Target sequence: MEQERIVKQIVGFYKTTFDSSFNAMTILQEQTEKMMQTALDQSPWIPEEGRKIVGEWMKAYRQGRDDFRSAVDDSYGKVESFFASRTWEDVAQEAKKASKTK

Starting binder sequence: SSEIKEILTELITINTVYSPYLASTIKAAEEEIEEEGGGEGEEEVKELIEILKKALRDNIQVVSALVKLLHEVEEEEEE

Backbone model:
Amino acid sequence: MEQERIVKQIVGFYKTTFDSSFNAMTILQEQTEKMMQTALDQSPWIPEEGRKIVGEWMKAYRQGRDDFRSAVDDSYGKVESFFASRTWEDVAQEAKKASKTK
Amino acid sequence: SSEIKEILTELITINTVYSPYLASTIKAAEEEIEEEGGGEGEEEVKELIEILKKALRDNIQVVSALVKLLHEVEEEEEE
């Protein structure tokens, strides 16, 4: 009960903090990408191969960000499934077990 | 109990990976402001940076709390 209650509080706090900060992080990273694209446009001496390398780096960075968001969403789904599969009776039973163990 | 350990471990892992994401994004954004010297949209960027800094501090606390819970669960299972 107490451990499960603390986990629920942490999960709620985590979701709120993550969603807000991830959106802010995405905005800042997109501004960096725009700045890099502008710099490339103003740099005619950079050959096509260099432009391709920067493009692949930005693409990989976005892919990593998307993959991380997917991993977080998947983990949150597991947490929700864990609590959704429990009834008030199951929660009460877990609290009794935790009390005895202590 | 095994499910709780898996959940705690996964949350710890995700939050541990997220902290350097936040830190590197903050650093890059602060460097951009310094280079542009108060360019257009600087106030919005500073606000976003503060959101990330708060999240980084909160994330460290979350990881610490999750690690403590994981150790408590592991101690109870080893009785």

The target is a bacterial phasin domain-containing protein, and the binder is a 79-residue minibinder with two helices. The site is helical and largely hydrophobic. The binder's first helix runs along target F82, V79, F68 and M25, while its second lies against target L28, A24, F13 and I10.

Every structure and binding outcome here is a prediction, and nothing has been measured. Each round mutates the working design, the best so far, and its mutations are kept only if predicted binding improves.

## Round 1: L52H/E72N

Binder L52 packs against target S21, A24, M25 and L28, while E72 grazes target Q3. Versus the working design, L52H/E72N is predicted to bind far worse. No reliable bound structure emerges. A polar histidine in that greasy patch is the likelier cause.

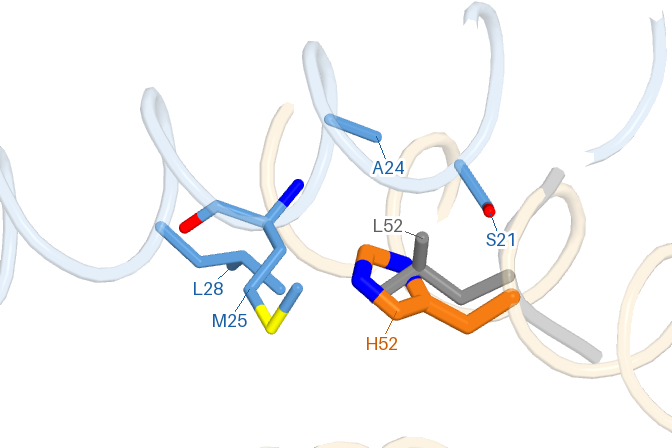
L52H beside target S21, A24, M25 and L28, with the old side chain gray, the new one orange and target residues blue. Throughout, dashed lines are the polar contacts of just the one model drawn; only those that persist from model to model count as bonds in the text.

## Round 2: E10G/L48E

Binder E10 hydrogen-bonds to target S75 and forms a salt bridge with target K78; L48 rests on target A24, I27 and L28. Predicted affinity is maintained. G10 loses its contacts, suggesting they are dispensable, while E48 keeps leucine's partners, probably through its side-chain carbons.

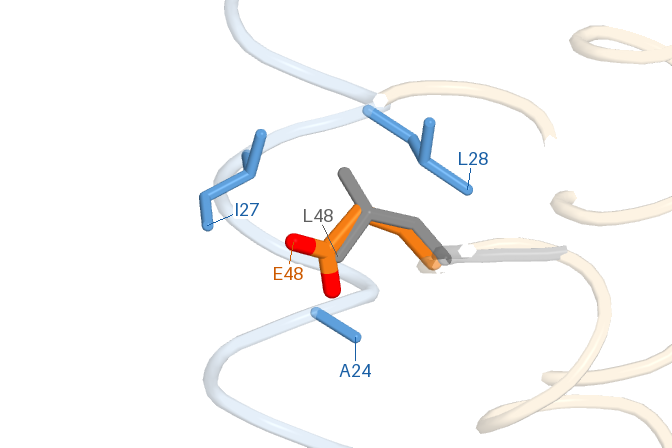
L48E with target A24, I27 and L28.

## Round 3: N15K/A55T

Binder N15 touches target Y14, and A55 brushes target T17 and S21. With N15K/A55T, predicted binding weakens. K15 still meets target Y14 and T55 packs on target S21, but binder I51 leaves target A24. The bulkier threonine may nudge the second helix.

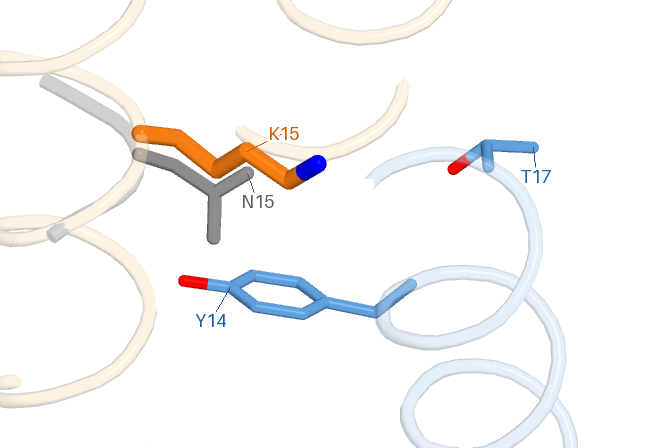
N15K with target Y14 and T17.

## Round 4: Y18R/A55P

Binder Y18 packs on target F18, M25 and F68, and hydrogen-bonds to target S21 and the F22 backbone. A55 lies near target T17 and S21. The pair is predicted to bind far worse, with no dependable model of the complex. Either mutation could be responsible: arginine brings charge into an aromatic pocket, and proline disrupts helices.

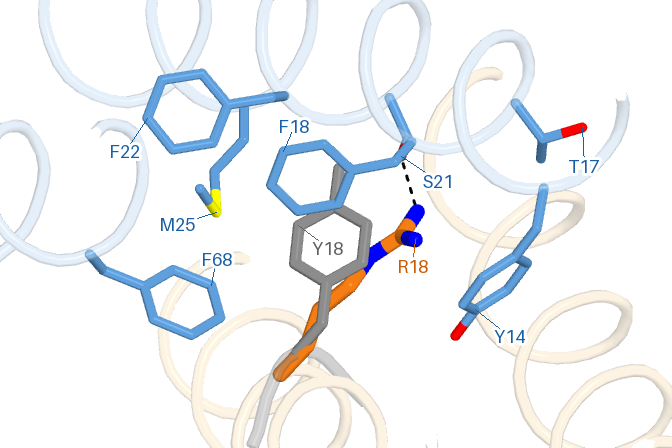
Y18R among target F18, S21, F22, M25 and F68.

## Round 5: L22F/L48V

Binder L22 skims target S21 and M25, and L48 covers target A24, I27 and L28. Predicted affinity drops sharply, and the binder has no convincing placement. Phenylalanine may crowd the interface, or valine, branched next to the backbone, may sit poorly in this helix.

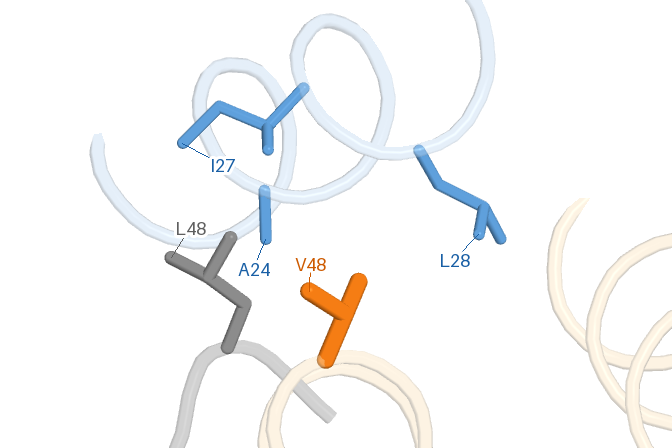
L48V with target A24, I27 and L28.

## Round 6: I7W/V17S

Binder I7 contacts target V79 and F82, and V17 contacts target F68. With I7W/V17S, modelled binding holds steady. W7 additionally reaches target V7, F83 and W88, while S17 nearly lets go of target F68. The gain and loss may cancel.

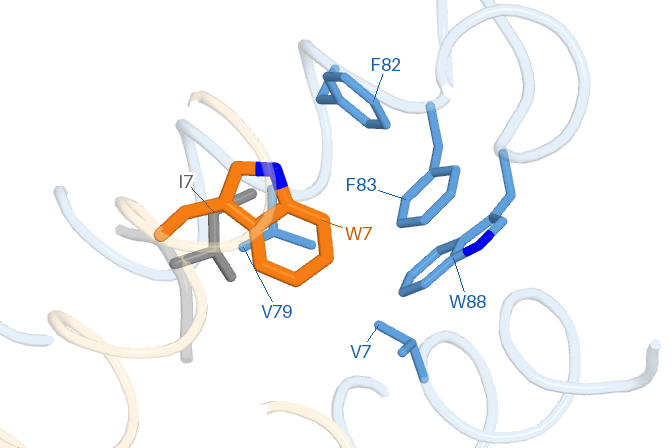
I7W among target V7, V79, F82, F83 and W88.

## Round 7: L69V/V73N

Binder L69 leans on target I6, and V73 just reaches target Q3. This variant is expected to bind about as well as the working design. V69 only grazes target I6, V7 and I10, while N73 hydrogen-bonds to target Q3, perhaps an even trade.

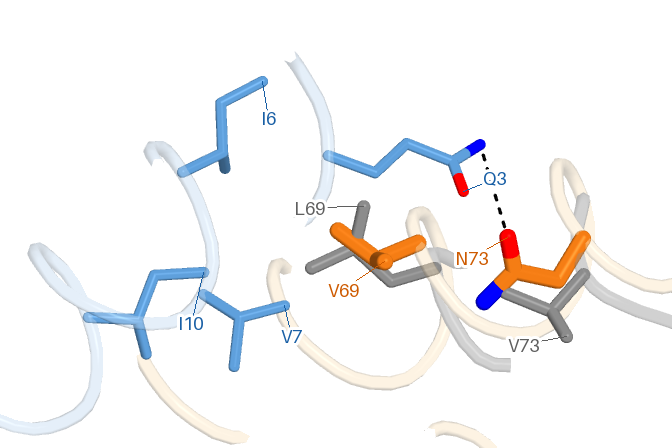
L69V/V73N with target Q3, I6, V7 and I10.

## Round 8: E10N/L48I

Binder E10 engages target S75 and K78, and L48 meets target A24, I27 and L28. Computed affinity is far worse. N10 loses its contacts and I48 keeps its own, but binder Y21 leaves target F68 and binder T25 leaves target L28 and Q29. Since glycine was tolerated at position 10, suspicion falls on isoleucine, which branches like valine.

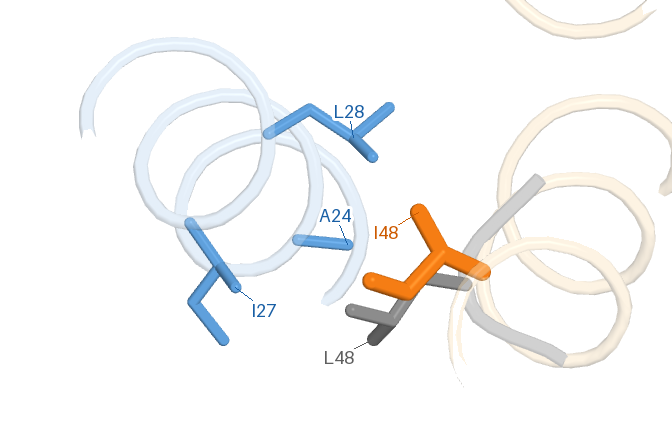
L48I with target A24, I27 and L28.

## Round 9: V45K/E79Q

Binder V45 packs on target L28, while E79 has no lasting target contact. With V45K/E79Q, predicted binding improves, and this becomes the working design. K45 stays on target L28, Q79 remains free, and binder E36 picks up target M35. Lysine favors helices more than valine, and both mutations reduce the binder's negative charge, but the contacts don't settle the cause.

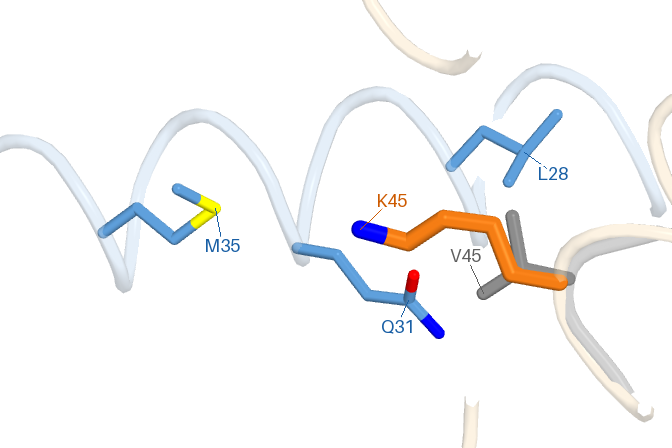
V45K with target L28, Q31 and M35.

## Round 10: L69Y/V73L

Binder L69 now contacts target I6 and V7, and V73 brushes target Q3. The pair is predicted to bind about as well as the working design. Neither new residue holds on to the target, suggesting that these positions contribute little.

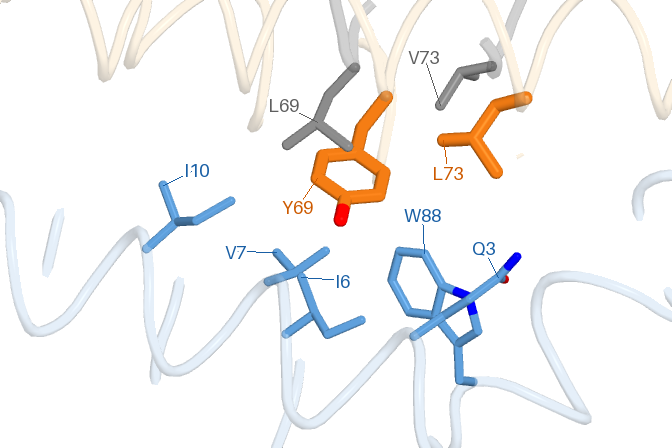
L69Y/V73L near target Q3, I6, V7, I10 and W88.

## Round 11: E10D/E76Q

Binder E10 pairs with target S75 and K78, and E76 hydrogen-bonds to target Q3. Predicted affinity is essentially unchanged. The shorter D10 loses target S75 but keeps the salt bridge, and Q76 preserves its hydrogen bond, so little changes chemically.

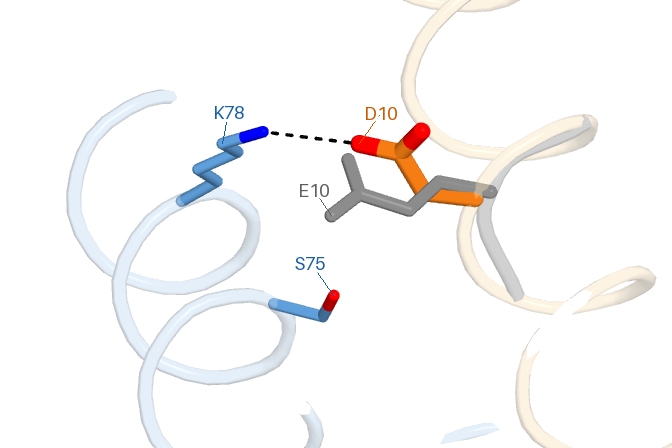
E10D with target S75 and K78.

## Round 12: Y18F/A65F

Binder Y18 sits among target F18, F22, M25 and F68, hydrogen-bonding to target S21 and the F22 backbone. A65 grazes target I10. With Y18F/A65F, modelled binding weakens. Phenylalanine at 18 keeps the packing but cannot make those bonds. F65 presses on target I6 and I10, while binder V62, L66 and L69 lose contacts, so crowding may also contribute.

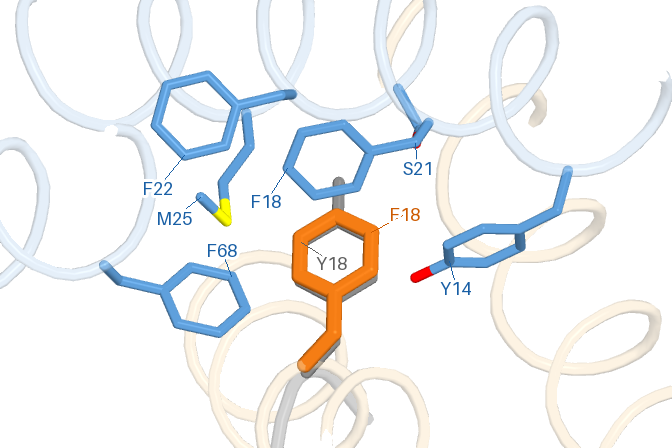
Y18F among target F18, S21, F22, M25 and F68.

## Round 13: Y21M/V62A

Binder Y21 packs on target M25 and F68, and V62 on target F13 and Y14. Y21M/V62A is predicted to bind better and becomes the working design. M21 keeps both partners, while A62 loses contact. Elsewhere, binder I4, I7 and L69 gain target F83, K78 and W88 respectively, though E76 loses its bond to target Q3. Slimmer side chains may let the helices settle.

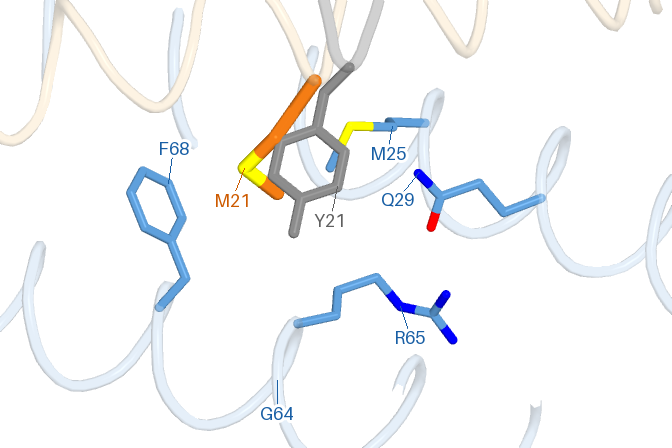
Y21M with target M25, Q29 and F68.

## Round 14: E32L/A55G

Binder E32 hydrogen-bonds to target T32 and packs on target T32 and M35; A55 skims target T17 and S21. Predicted affinity worsens. L32 keeps the packing without the hydrogen bond, and binder I4 and I7 lose contacts. The missing bond or glycine's loosening of the helix could explain the decline.

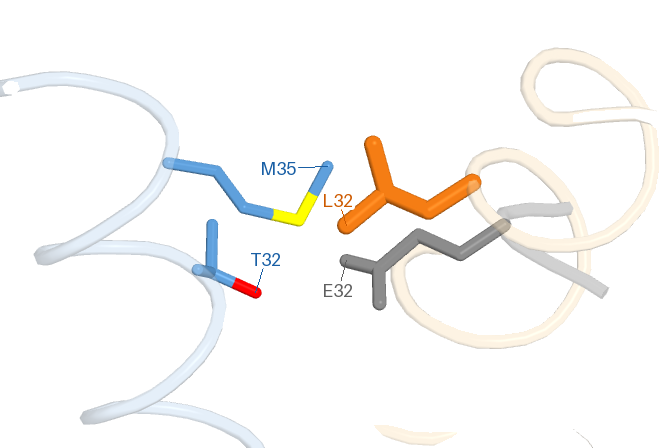
E32L with target T32 and M35.

## Round 15: I7L/L52V

Binder I7 touches target K78, V79 and F82, and L52 touches target S21, A24, M25 and L28. With I7L/L52V, computed binding holds steady. L7 gives up target V79, and V52 retains only target A24 and M25. Neighbors appear to compensate, with binder L22 reaching target M25 and binder I49 reaching target L28.

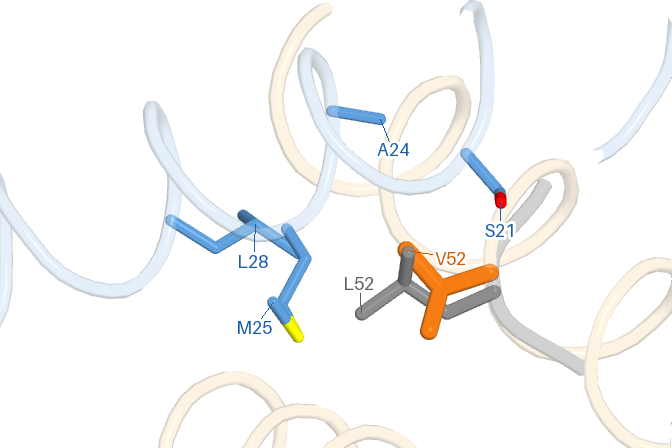
L52V with target S21, A24, M25 and L28.

## Round 16: L48A/A65V

Binder L48 spans target A24, I27 and L28, and A65 now packs on target I10. Versus the working design, the pair is predicted to bind worse. A48 reaches only target L28. V65 keeps target I10, but binder L66 loses it, as happened with F65. Too little bulk at 48 or too much at 65 may be responsible.

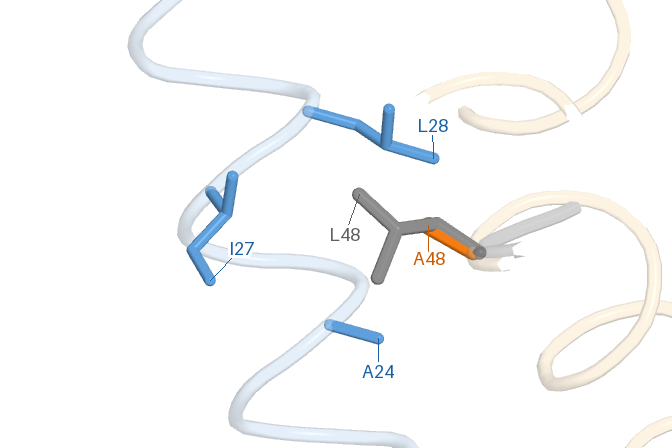
L48A with target A24, I27 and L28.

## Round 17: K45G/K68E

Binder K45 rests on target L28, and K68 brushes target E2. Predicted affinity stays level. G45 hardly reaches target L28, and E68 packs on target I6 despite the like charge of target E2 nearby. Round 9's gain therefore probably doesn't depend on lysine's charge or helix preference.

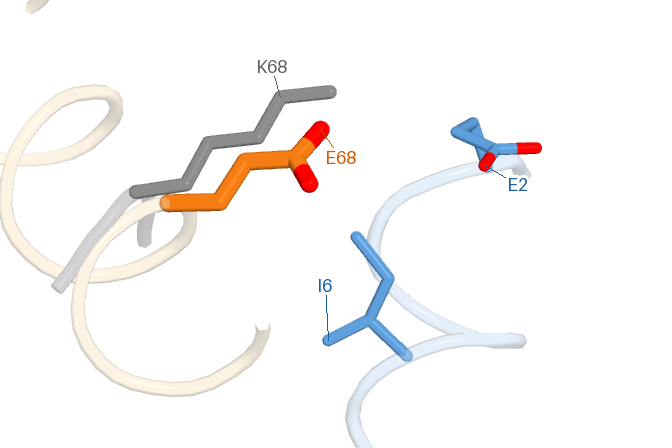
K68E with target E2 and I6.

## Round 18: E32W/L52T

Binder E32 contacts target T32 and M35, and L52 contacts target S21, A24, M25 and L28. With E32W/L52T, predicted binding weakens greatly. W32 still packs but loses the hydrogen bond to target T32, and T52 only grazes the patch. Similarly sized valine was tolerated at 52, so threonine's polarity is a plausible cause, though tryptophan may share the blame.

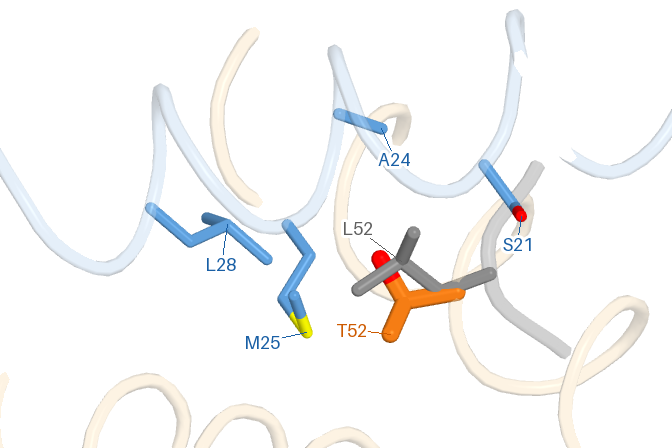
L52T with target S21, A24, M25 and L28.

## Round 19: E10D/Y18S

Binder E10 engages target S75 and K78, while Y18 packs on target F18, M25 and F68 and hydrogen-bonds to target S21 and F22. The pair is expected to bind worse than the working design. D10 scarcely reaches its partners, S18 keeps only target F68, and binder V17 loses that residue. E10D was tolerated earlier, which points to the missing tyrosine.

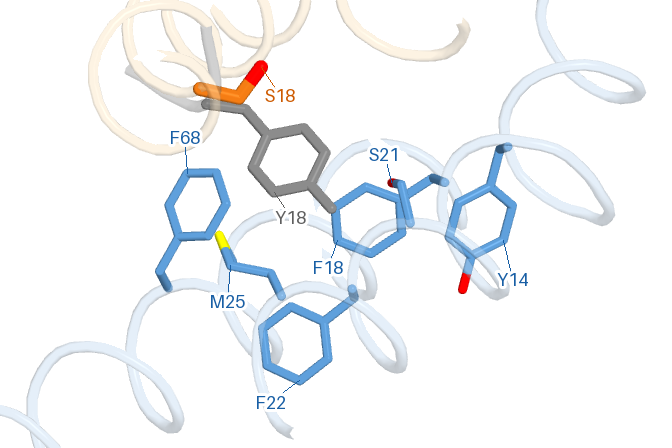
Y18S among target F18, S21, F22, M25 and F68.

## What this target wants

The best design comes from round 13. It carries Y21M/V45K/V62A/E79Q and is predicted to bind far better than the start.

Final binder sequence: SSEIKEILTELITINTVYSPMLASTIKAAEEEIEEEGGGEGEEEKKELIEILKKALRDNIQAVSALVKLLHEVEEEEEQ

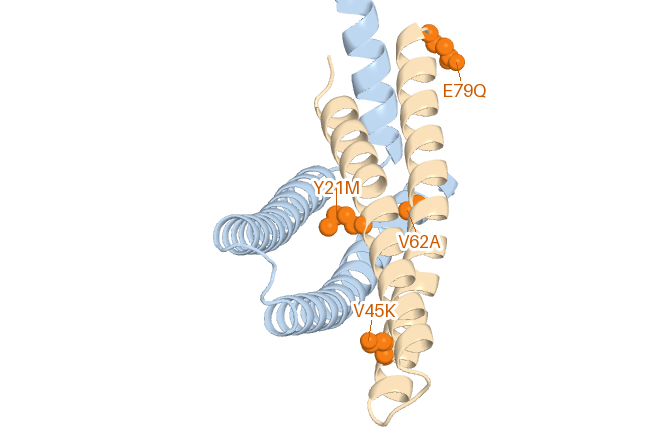
The final complex, with the target pale blue, the binder pale orange and the side chains that differ from the start as orange spheres.

Mutations always came in pairs, so these preferences are inferred. At the center, the predictions favor tyrosine at binder position 18, with its ring against target F18, M25 and F68 and its hydroxyl bonded to target S21 and the F22 backbone. Beside it, they favor methionine at 21, paired with alanine at 62.

The target patch around A24 and L28 appears to want a nonpolar residue at binder 52, either leucine or valine, and a longer side chain at 48, where leucine and glutamate both fit. Glutamate at binder 32 preserves the hydrogen bond to target T32, and hydrophobic residues at 7 cover target F82. Binder positions 45, 69 and 73 accept varied side chains, and the salt bridge at 10 looks optional.

The predictions argue against polar residues at 52, valine, isoleucine or alanine at 48, large hydrophobic residues at 32, and replacing Y18. They also favor keeping alanine at 55 and 65, where the target seems to leave little room and the helix needs to stay intact.